Interviewer: The target is the probable chemoreceptor glutamine deamidase CheD from Acidobacteriota.

Target sequence: MAMTHPQPRVTRQEMEASASGTRQRAYLLPGQLHVSAGPCQIKTILGSCIAICLWDSVRGIGGMNHFLLPASSEGHPASTRFADVATRTLLEMLEALGCRRPNLQAKVFGGASMFVSNDPQRVTLGTQNVGAALELLKAAGIPVMVQETGGSHGRKIMFNTDDGIVWCQRV

Starting binder: DIDDLKALYMQLMEQRKLIKRVEDDEDDDDGEGHYTDYHREWDDDDDDDRKDFRKAYKGLEKMVKDLMKMLRNLEKV

Designer: All structures and effects of substitutions here come from computational prediction, not measurement.

Interviewer: The first variant has asparagine in place of Gln15 and histidine in place of Leu18, both in the binder's first helix. What happens?

Designer: Gln15 hydrogen-bonds to the target's His66 and Ile45 backbone, while Leu18 rests against target Ile45 and Met114. Computed binding goes down sharply, so the starting design remains our reference, the best so far. The variant has no reliable pose. Asparagine may be too short, or histidine too polar for that patch.

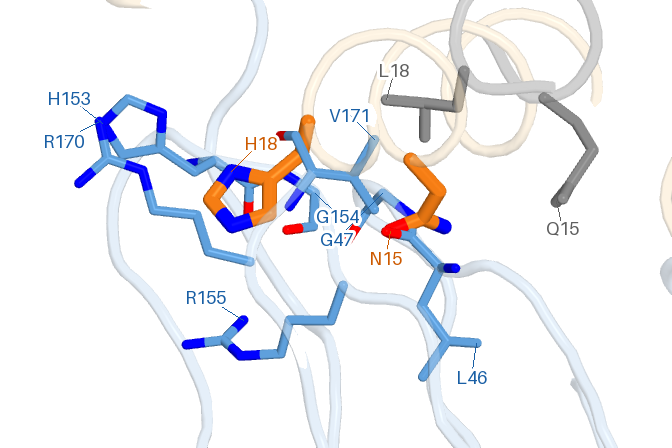
Asparagine in place of Gln15 and histidine in place of Leu18, overlaid on the earlier pose near target Leu46 and Gly47, with old side chains gray, new ones orange and target residues blue. In every panel, a dashed line is a polar contact in that particular model; the discussion ignores those that don't recur across predictions.

Interviewer: What about histidine in place of Gln15, with leucine in place of Phe53?

Designer: Gln15 also touches target Pro30, and Phe53, in the second helix, meets target Tyr27, Ile45 and Lys156. Computed binding goes up, making this the reference. His15 keeps the bond to the target's Ile45 backbone, adds one to Tyr27 and nestles among Tyr27, Pro30 and Ile45. Leu53 makes little contact. A ring that both packs and bonds may explain the gain, though neither substitution is tested alone.

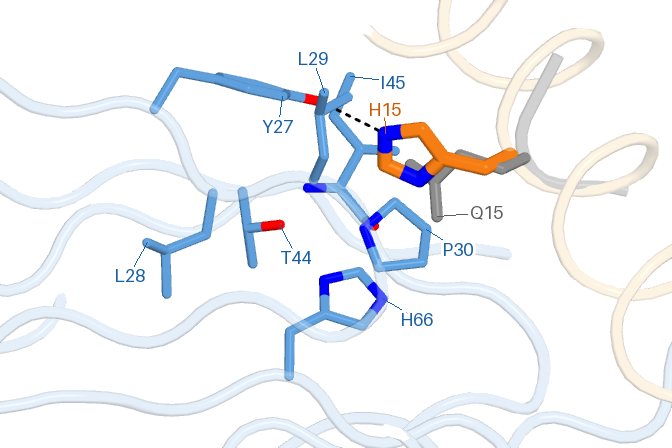
Histidine in place of Gln15, among target Tyr27, Pro30, Ile45 and His66.

Interviewer: And threonine in place of Asp4, alanine in place of Gln11, phenylalanine in place of Trp42 and glutamate in place of Asp48?

Designer: On the target, Asp4 bonds to Ser73, Gln11 bonds to Ser48 and the Leu68 backbone, Trp42 touches Met158 and Trp167, and Asp48 pairs with Arg25. Computed binding holds about level, and the reference stays. Thr4 meets target His76 and Phe82, Ala11 still touches Leu68, Phe42 keeps both partners and Glu48 only grazes Arg25. The lost polar contacts seem dispensable, or are offset by packing.

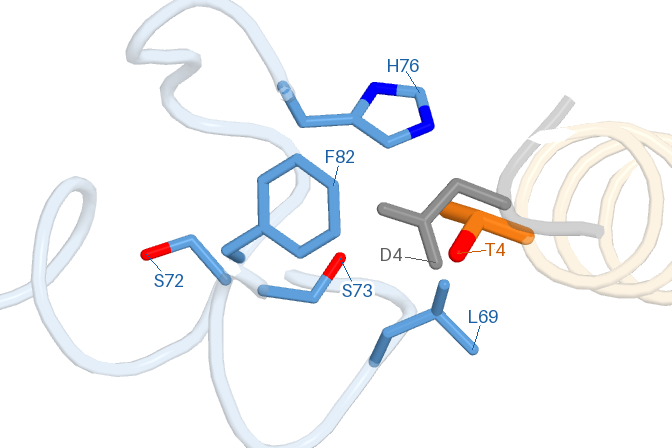
Threonine in place of Asp4, near target Ser73, His76 and Phe82.

Interviewer: Suppose alanine in place of Gln11 comes with asparagine in place of Glu14.

Designer: Glu14, a helical turn beyond Gln11, lies against the target's Gly47 and hydrogen-bonds to both the backbone and side chain of Ser48. Computed binding goes down. Asn14 touches target Phe115 instead, and binder His15 loses its hydrogen bonds. Since Ala11 is tolerated in the previous variant, I suspect the shorter, neutral Asn14, or the loss of both residues' bonds to Ser48.

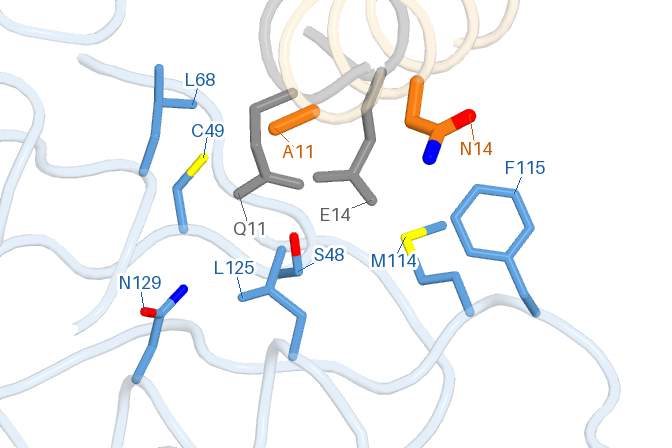
Alanine in place of Gln11 and asparagine in place of Glu14, near target Ser48, Leu68 and Phe115.

Interviewer: How about isoleucine in place of Leu18, valine in place of His34, leucine in place of Asp48 and tryptophan in place of Asp52?

Designer: Leu18 touches target Ile45, and His34, in the binder's long loop, bonds to target Glu148 and Cys168. Both aspartates form salt bridges with target Arg25, and Asp52 also with Lys43. Computed binding drops steeply. Ile18 still meets Ile45, but Val34 loses the hydrogen bonds, and Leu48 and Trp52 merely lean on target Arg25 and Tyr27. Removing acids from beside a basic patch probably contributes.

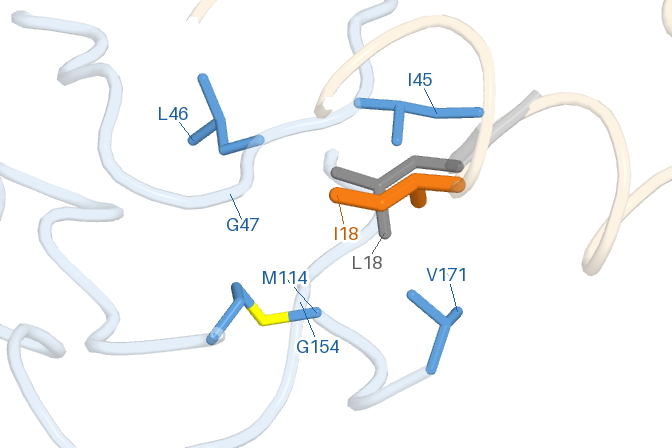
Isoleucine in place of Leu18, near target Ile45 and Met114.

Interviewer: What do phenylalanine in place of Tyr38 and glutamine in place of Met63 do?

Designer: Tyr38 touches target Ile165, and Met63, in the second helix, touches target Leu29 and Gln32. Computed binding is essentially unchanged, so neither is kept. Phe38 has no lasting contact, while Gln63 bonds to the target's Arg81 and Pro30 backbone. Both positions may be permissive, or their effects may cancel.

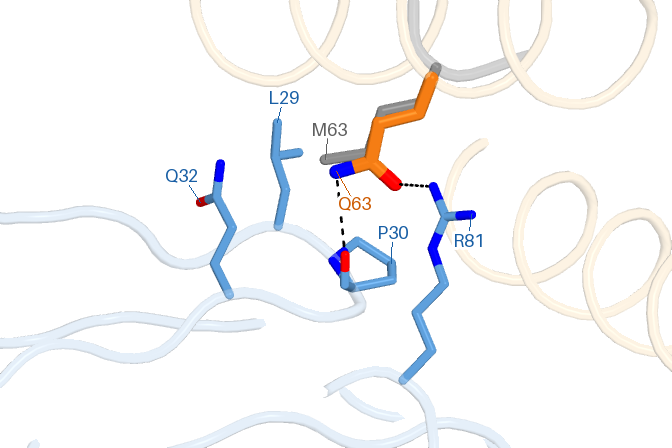
Glutamine in place of Met63, near target Leu29, Pro30, Gln32 and Arg81.

Interviewer: And glutamate in place of Asp4, with phenylalanine in place of Tyr35?

Designer: Asp4 bonds to target Ser73, and Tyr35 lies on target Ile165 and Trp167. Computed binding stays about the same, and the reference stands. Glu4 bonds to the target's Ser73 backbone and His76, and Phe35 keeps both partners, suggesting that the tyrosine hydroxyl adds little.

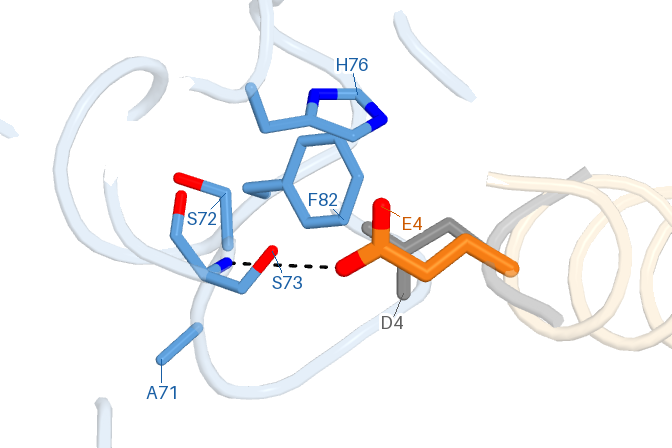
Glutamate in place of Asp4, near target Ser73, His76 and Phe82.

Interviewer: Take tyrosine in place of Ile19, tyrosine in place of His34, tryptophan in place of Thr36 and leucine in place of Trp42. What follows?

Designer: Ile19 only brushes the target, and Trp42 covers its Met158 and Trp167. His34 and Thr36 pair backbone to backbone with a target strand, at Cys168 and Val166, and Thr36 also bonds to target Lys107. Computed binding goes far down, and the pose moves. Tyr19 meets target Ile45, Tyr34 keeps its backbone pairing and Leu42 its packing, but Trp36 retains only a contact with target Val146. Its bulk may not fit along the strand.

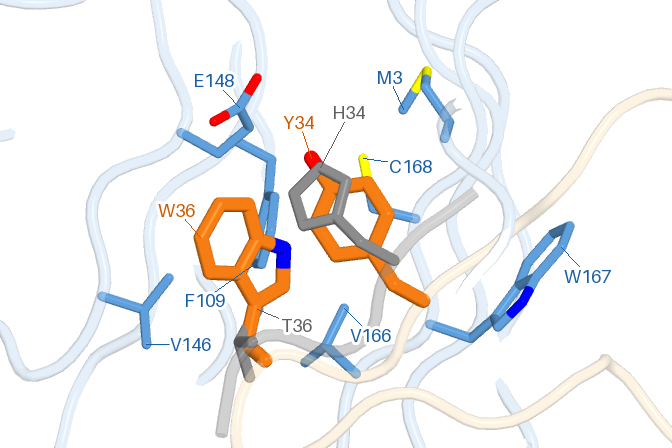
Tryptophan in place of Thr36 and tyrosine in place of His34, near target Val146, Val166 and Cys168.

Interviewer: What about tyrosine in place of Asp1, asparagine in place of Leu5, asparagine in place of Arg21 and tyrosine in place of Leu53?

Designer: On the target, Asp1 bonds to Ser73, Leu5 grazes His76, Arg21 lies against Val171, and Leu53 skims Tyr27 and Ile45. Computed binding goes down. Asn5 and Tyr53 nevertheless gain hydrogen bonds, to target His76 and Lys156, and Tyr1 still reaches Ser73 through its own backbone. The short Asn21 loses Val171, which may matter, but the contacts give no clear explanation.

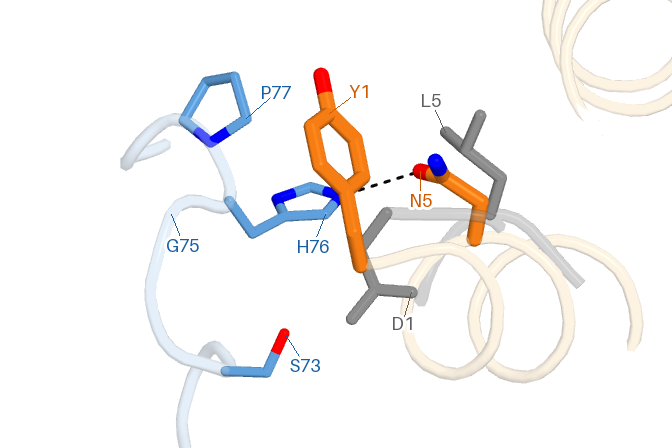
Tyrosine in place of Asp1 and asparagine in place of Leu5, near target Ser73, His76 and Pro77.

Interviewer: And lysine in place of Val22, with aspartate in place of Thr36?

Designer: Val22 sits against target Ile45 and Val171, while Thr36 holds target Val166 and Lys107. Here computed binding falls. Lys22 keeps the packing and bonds to target Gln169, but brings its positive charge near target Lys156. Asp36 loses steady contact, and its loop neighbors lose contacts too. Repulsion and a loosened loop are both plausible causes.

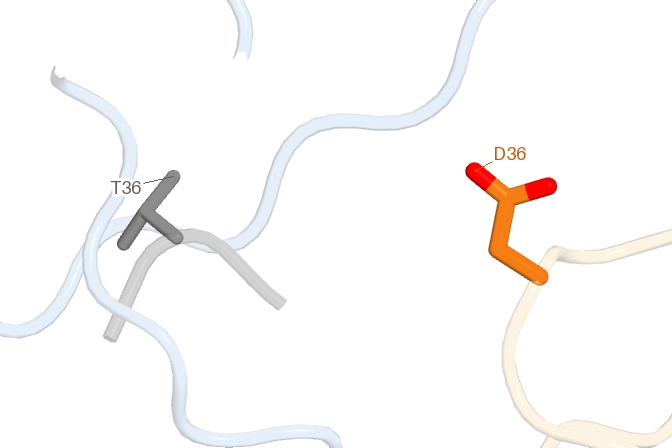
Aspartate in place of Thr36, with the old binder overlaid on the new pose and no target residue near enough to draw.

Interviewer: What comes of tyrosine in place of Glu14 and alanine in place of Thr36?

Designer: Glu14 bonds to target Ser48, and Thr36 to target Lys107 and Val166. There is a large fall in computed binding. Tyr14 trades its bonds for packing against target Met114 and Phe115. Ala36 preserves the backbone pairing but has no hydroxyl for Lys107. Either polar loss could be responsible.

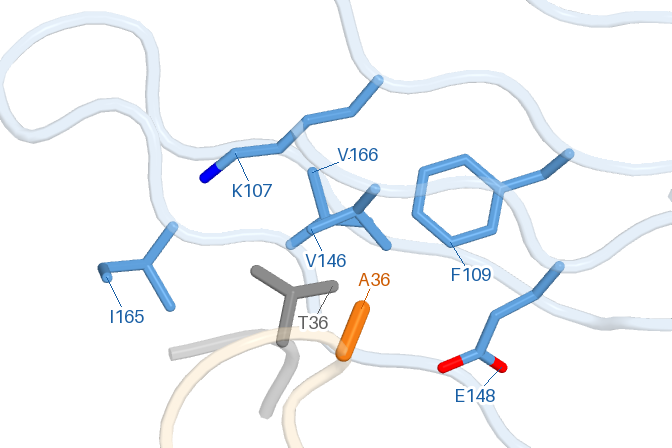
Alanine in place of Thr36, near target Lys107, Phe109 and Val166.

Interviewer: How about lysine in place of Leu8, lysine in place of Arg21, isoleucine in place of Val22 and glycine in place of Arg40?

Designer: Leu8 fits against target Leu68, Leu69 and Arg81. Arg21 and Val22 share target Val171, and Arg40 hardly reaches target Asn160. Computed binding goes down. Lys21 and Ile22 keep their partners and Gly40 grazes target Trp167, but Lys8 loses Leu69 and the binder's N-terminal contacts thin out. A charge beside two target leucines may be unfavorable.

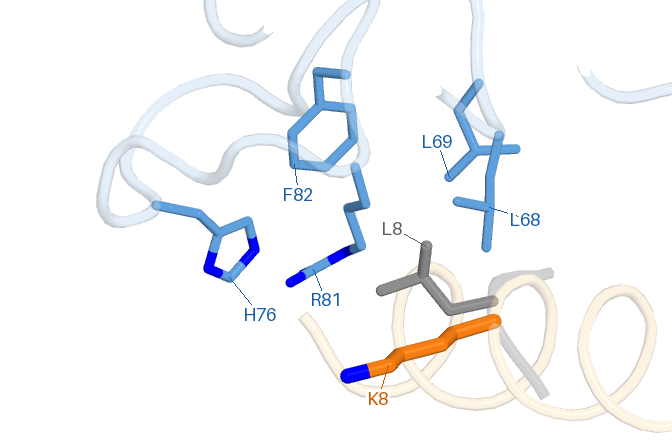
Lysine in place of Leu8, near target Leu68, Leu69 and Arg81.

Interviewer: And asparagine in place of Asp1, glutamate in place of Met10, arginine in place of Lys17 and proline in place of Glu41?

Designer: Only Asp1 has a steady partner, target Ser73. Computed binding goes up, and all four enter the reference. Asn1 keeps that bond, Arg17 lies against target Phe115, and Pro41 meets target Trp167. The binder's loop rearranges, with Trp42 moving onto target Tyr27 and Lys43, and His34 giving up its strand pairing. Added packing, or a loop stiffened by proline, may help, but the credit cannot be divided.

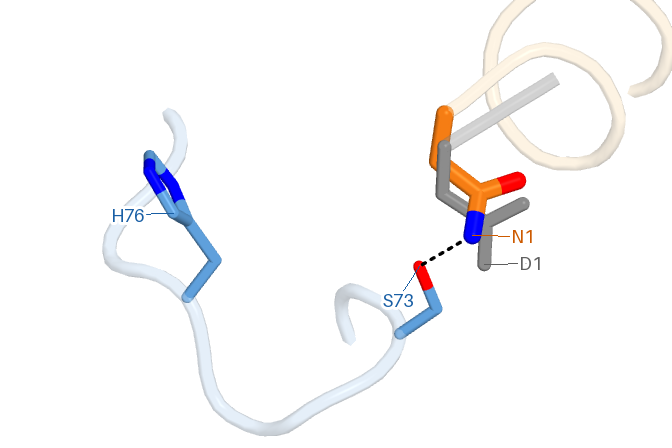
Asparagine in place of Asp1, near target Ser73 and His76.

Interviewer: What happens with histidine in place of Glu14 and leucine in place of Met63?

Designer: Glu14 still bonds to target Ser48, and Met63 touches target Leu29 and Gln32. Computed binding goes down sharply. His14 touches only target Met114, and Leu63 keeps only Leu29. Losing the Ser48 bonds seems the likelier cause, and binder His34 regaining its strand bonds does not make up the difference.

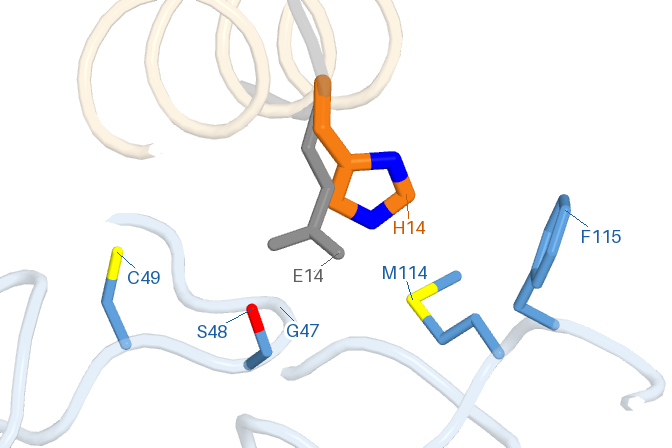
Histidine in place of Glu14, near target Gly47, Ser48 and Met114.

Interviewer: What about tryptophan in place of Glu14, tyrosine in place of Asp27, glutamine in place of Asp52 and aspartate in place of Lys55?

Designer: Glu14 holds target Ser48, Asp52 bridges target Arg25 and Lys43, and the others have no stable partner. Computed binding declines. Trp14 spreads over target Gly47, Ser48 and Ala112 through Met114 without hydrogen bonds. The binder's new Tyr27 bonds to target Lys156, and Gln52 touches the target's own Tyr27. These gains apparently fail to replace what the two acids provide.

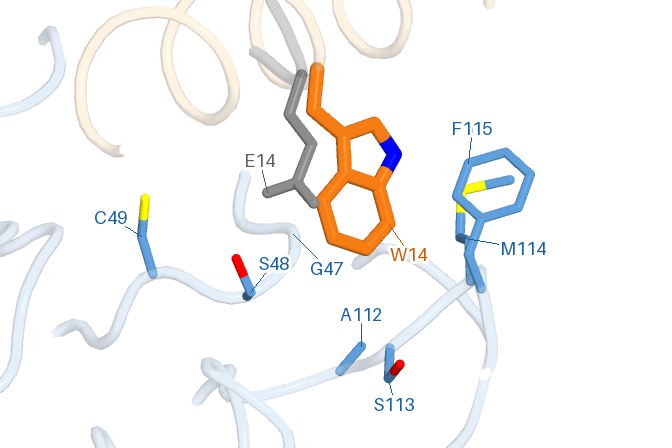
Tryptophan in place of Glu14, near target Gly47, Ser48, Ala112 and Met114.

Interviewer: And aspartate in place of Asn1, phenylalanine in place of Leu8, glutamine in place of Glu14 and threonine in place of Ile19?

Designer: On the target, Asn1 bonds to Ser73, Leu8 meets Leu68, Leu69 and Arg81, Glu14 bonds to Ser48, and Ile19 skims Tyr27 and Ile45. Computed binding drops a long way, and the binder shifts. Asp1 loses Ser73, Phe8 loses Leu69, and Thr19 stays marginal. Gln14 keeps the Ser48 bonds, so glutamate's charge may matter too, unless the other substitutions cause the drop.

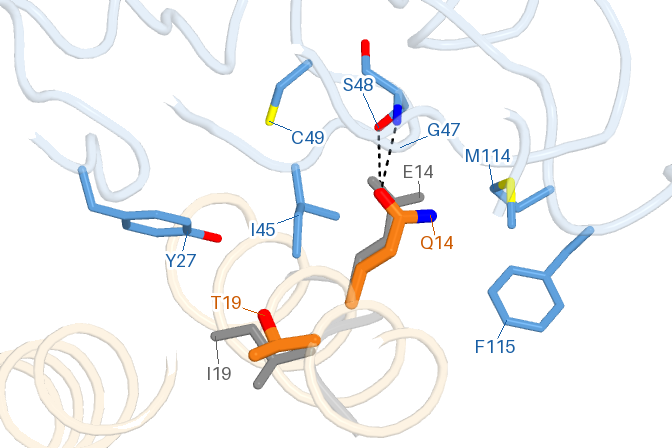
Glutamine in place of Glu14 and threonine in place of Ile19, near target Tyr27, Ile45 and Ser48.

Interviewer: How do valine in place of Leu18 and serine in place of Glu32 fare?

Designer: Leu18 rests on target Ile45 and Met114, while Glu32, in the loop, brushes target Cys168 and Arg170. Computed binding goes down. Val18 keeps both partners and Ser32 grazes target Gln169, but the pose changes and binder His15 loses its bond to target Tyr27. The shorter, beta-branched valine may seat the helix differently.

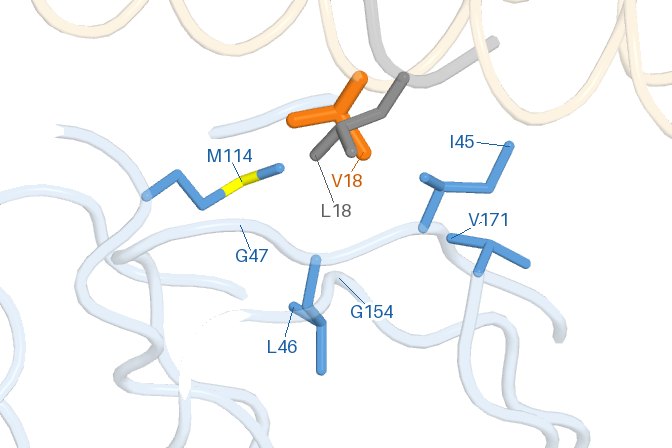
Valine in place of Leu18, near target Ile45, Gly47 and Met114.

Interviewer: What about lysine in place of Glu14, leucine in place of Tyr35, histidine in place of Trp42 and phenylalanine in place of Ala56?

Designer: On the target, Glu14 holds Ser48, Tyr35 touches Trp167, Trp42 lies among Tyr27, Lys43, Ile45 and Lys156, and Ala56 meets Tyr27. Computed binding goes down heavily, with a displaced pose. Leu35 keeps Trp167 and Phe56 extends along target Tyr27 to Leu29, but Lys14 leaves Ser48 for target Phe115, and His42 has no lasting contact. The reversed charge and the loss of the large ring are both suspects.

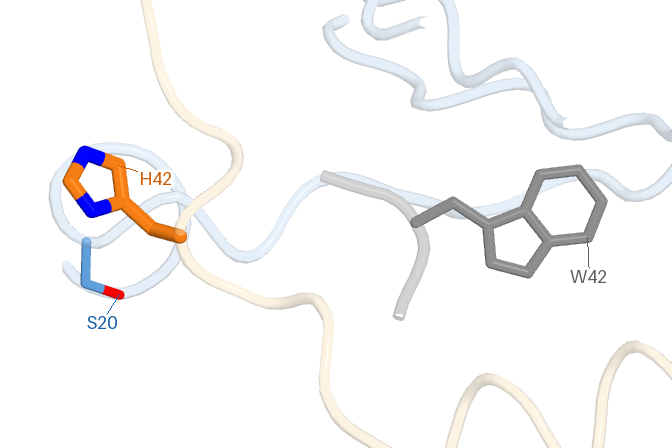
Histidine in place of Trp42, with the old binder overlaid on the new pose and target Ser20 drawn.

Interviewer: Which design is best overall?

Designer: The reference carrying Asn1, Glu10, His15, Arg17, Pro41 and Leu53. Its computed binding is far above the start's, and its interface is confidently predicted.

Final binder: NIDDLKALYEQLMEHRRLIKRVEDDEDDDDGEGHYTDYHRPWDDDDDDDRKDLRKAYKGLEKMVKDLMKMLRNLEKV

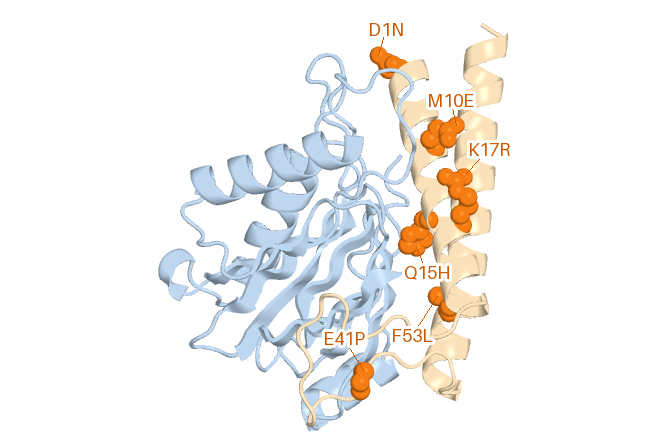
The final complex, with the target pale blue, the binder pale orange and side chains that differ from the start as orange spheres.

Interviewer: What does this target want from a binder?

Designer: The predictions favor a first helix with glutamate at 14, bonded to target Ser48, and histidine at 15, between target Tyr27, Pro30 and Ile45. Around these, they favor leucines at 8 and 18 and a nonpolar residue at 22 against hydrophobic patches, with arginines at 17 and 21 reaching target Phe115 and Val171. In the loop, the favored design sets Tyr35 and Pro41 on target Trp167, and Trp42 against target Tyr27 and Lys43. The second helix offers an acid at 52 to target Arg25 and Lys43.

Binder positions 4, 38 and 63 look more forgiving. Every variant replacing Glu14 lowers computed binding, and the predictions also discourage lysine at 8 or 22 and replacing Leu18 or Asp52. Thr36 seems worth keeping when the loop pairs with the target strand. Because substitutions always come in groups, each of these preferences remains an inference.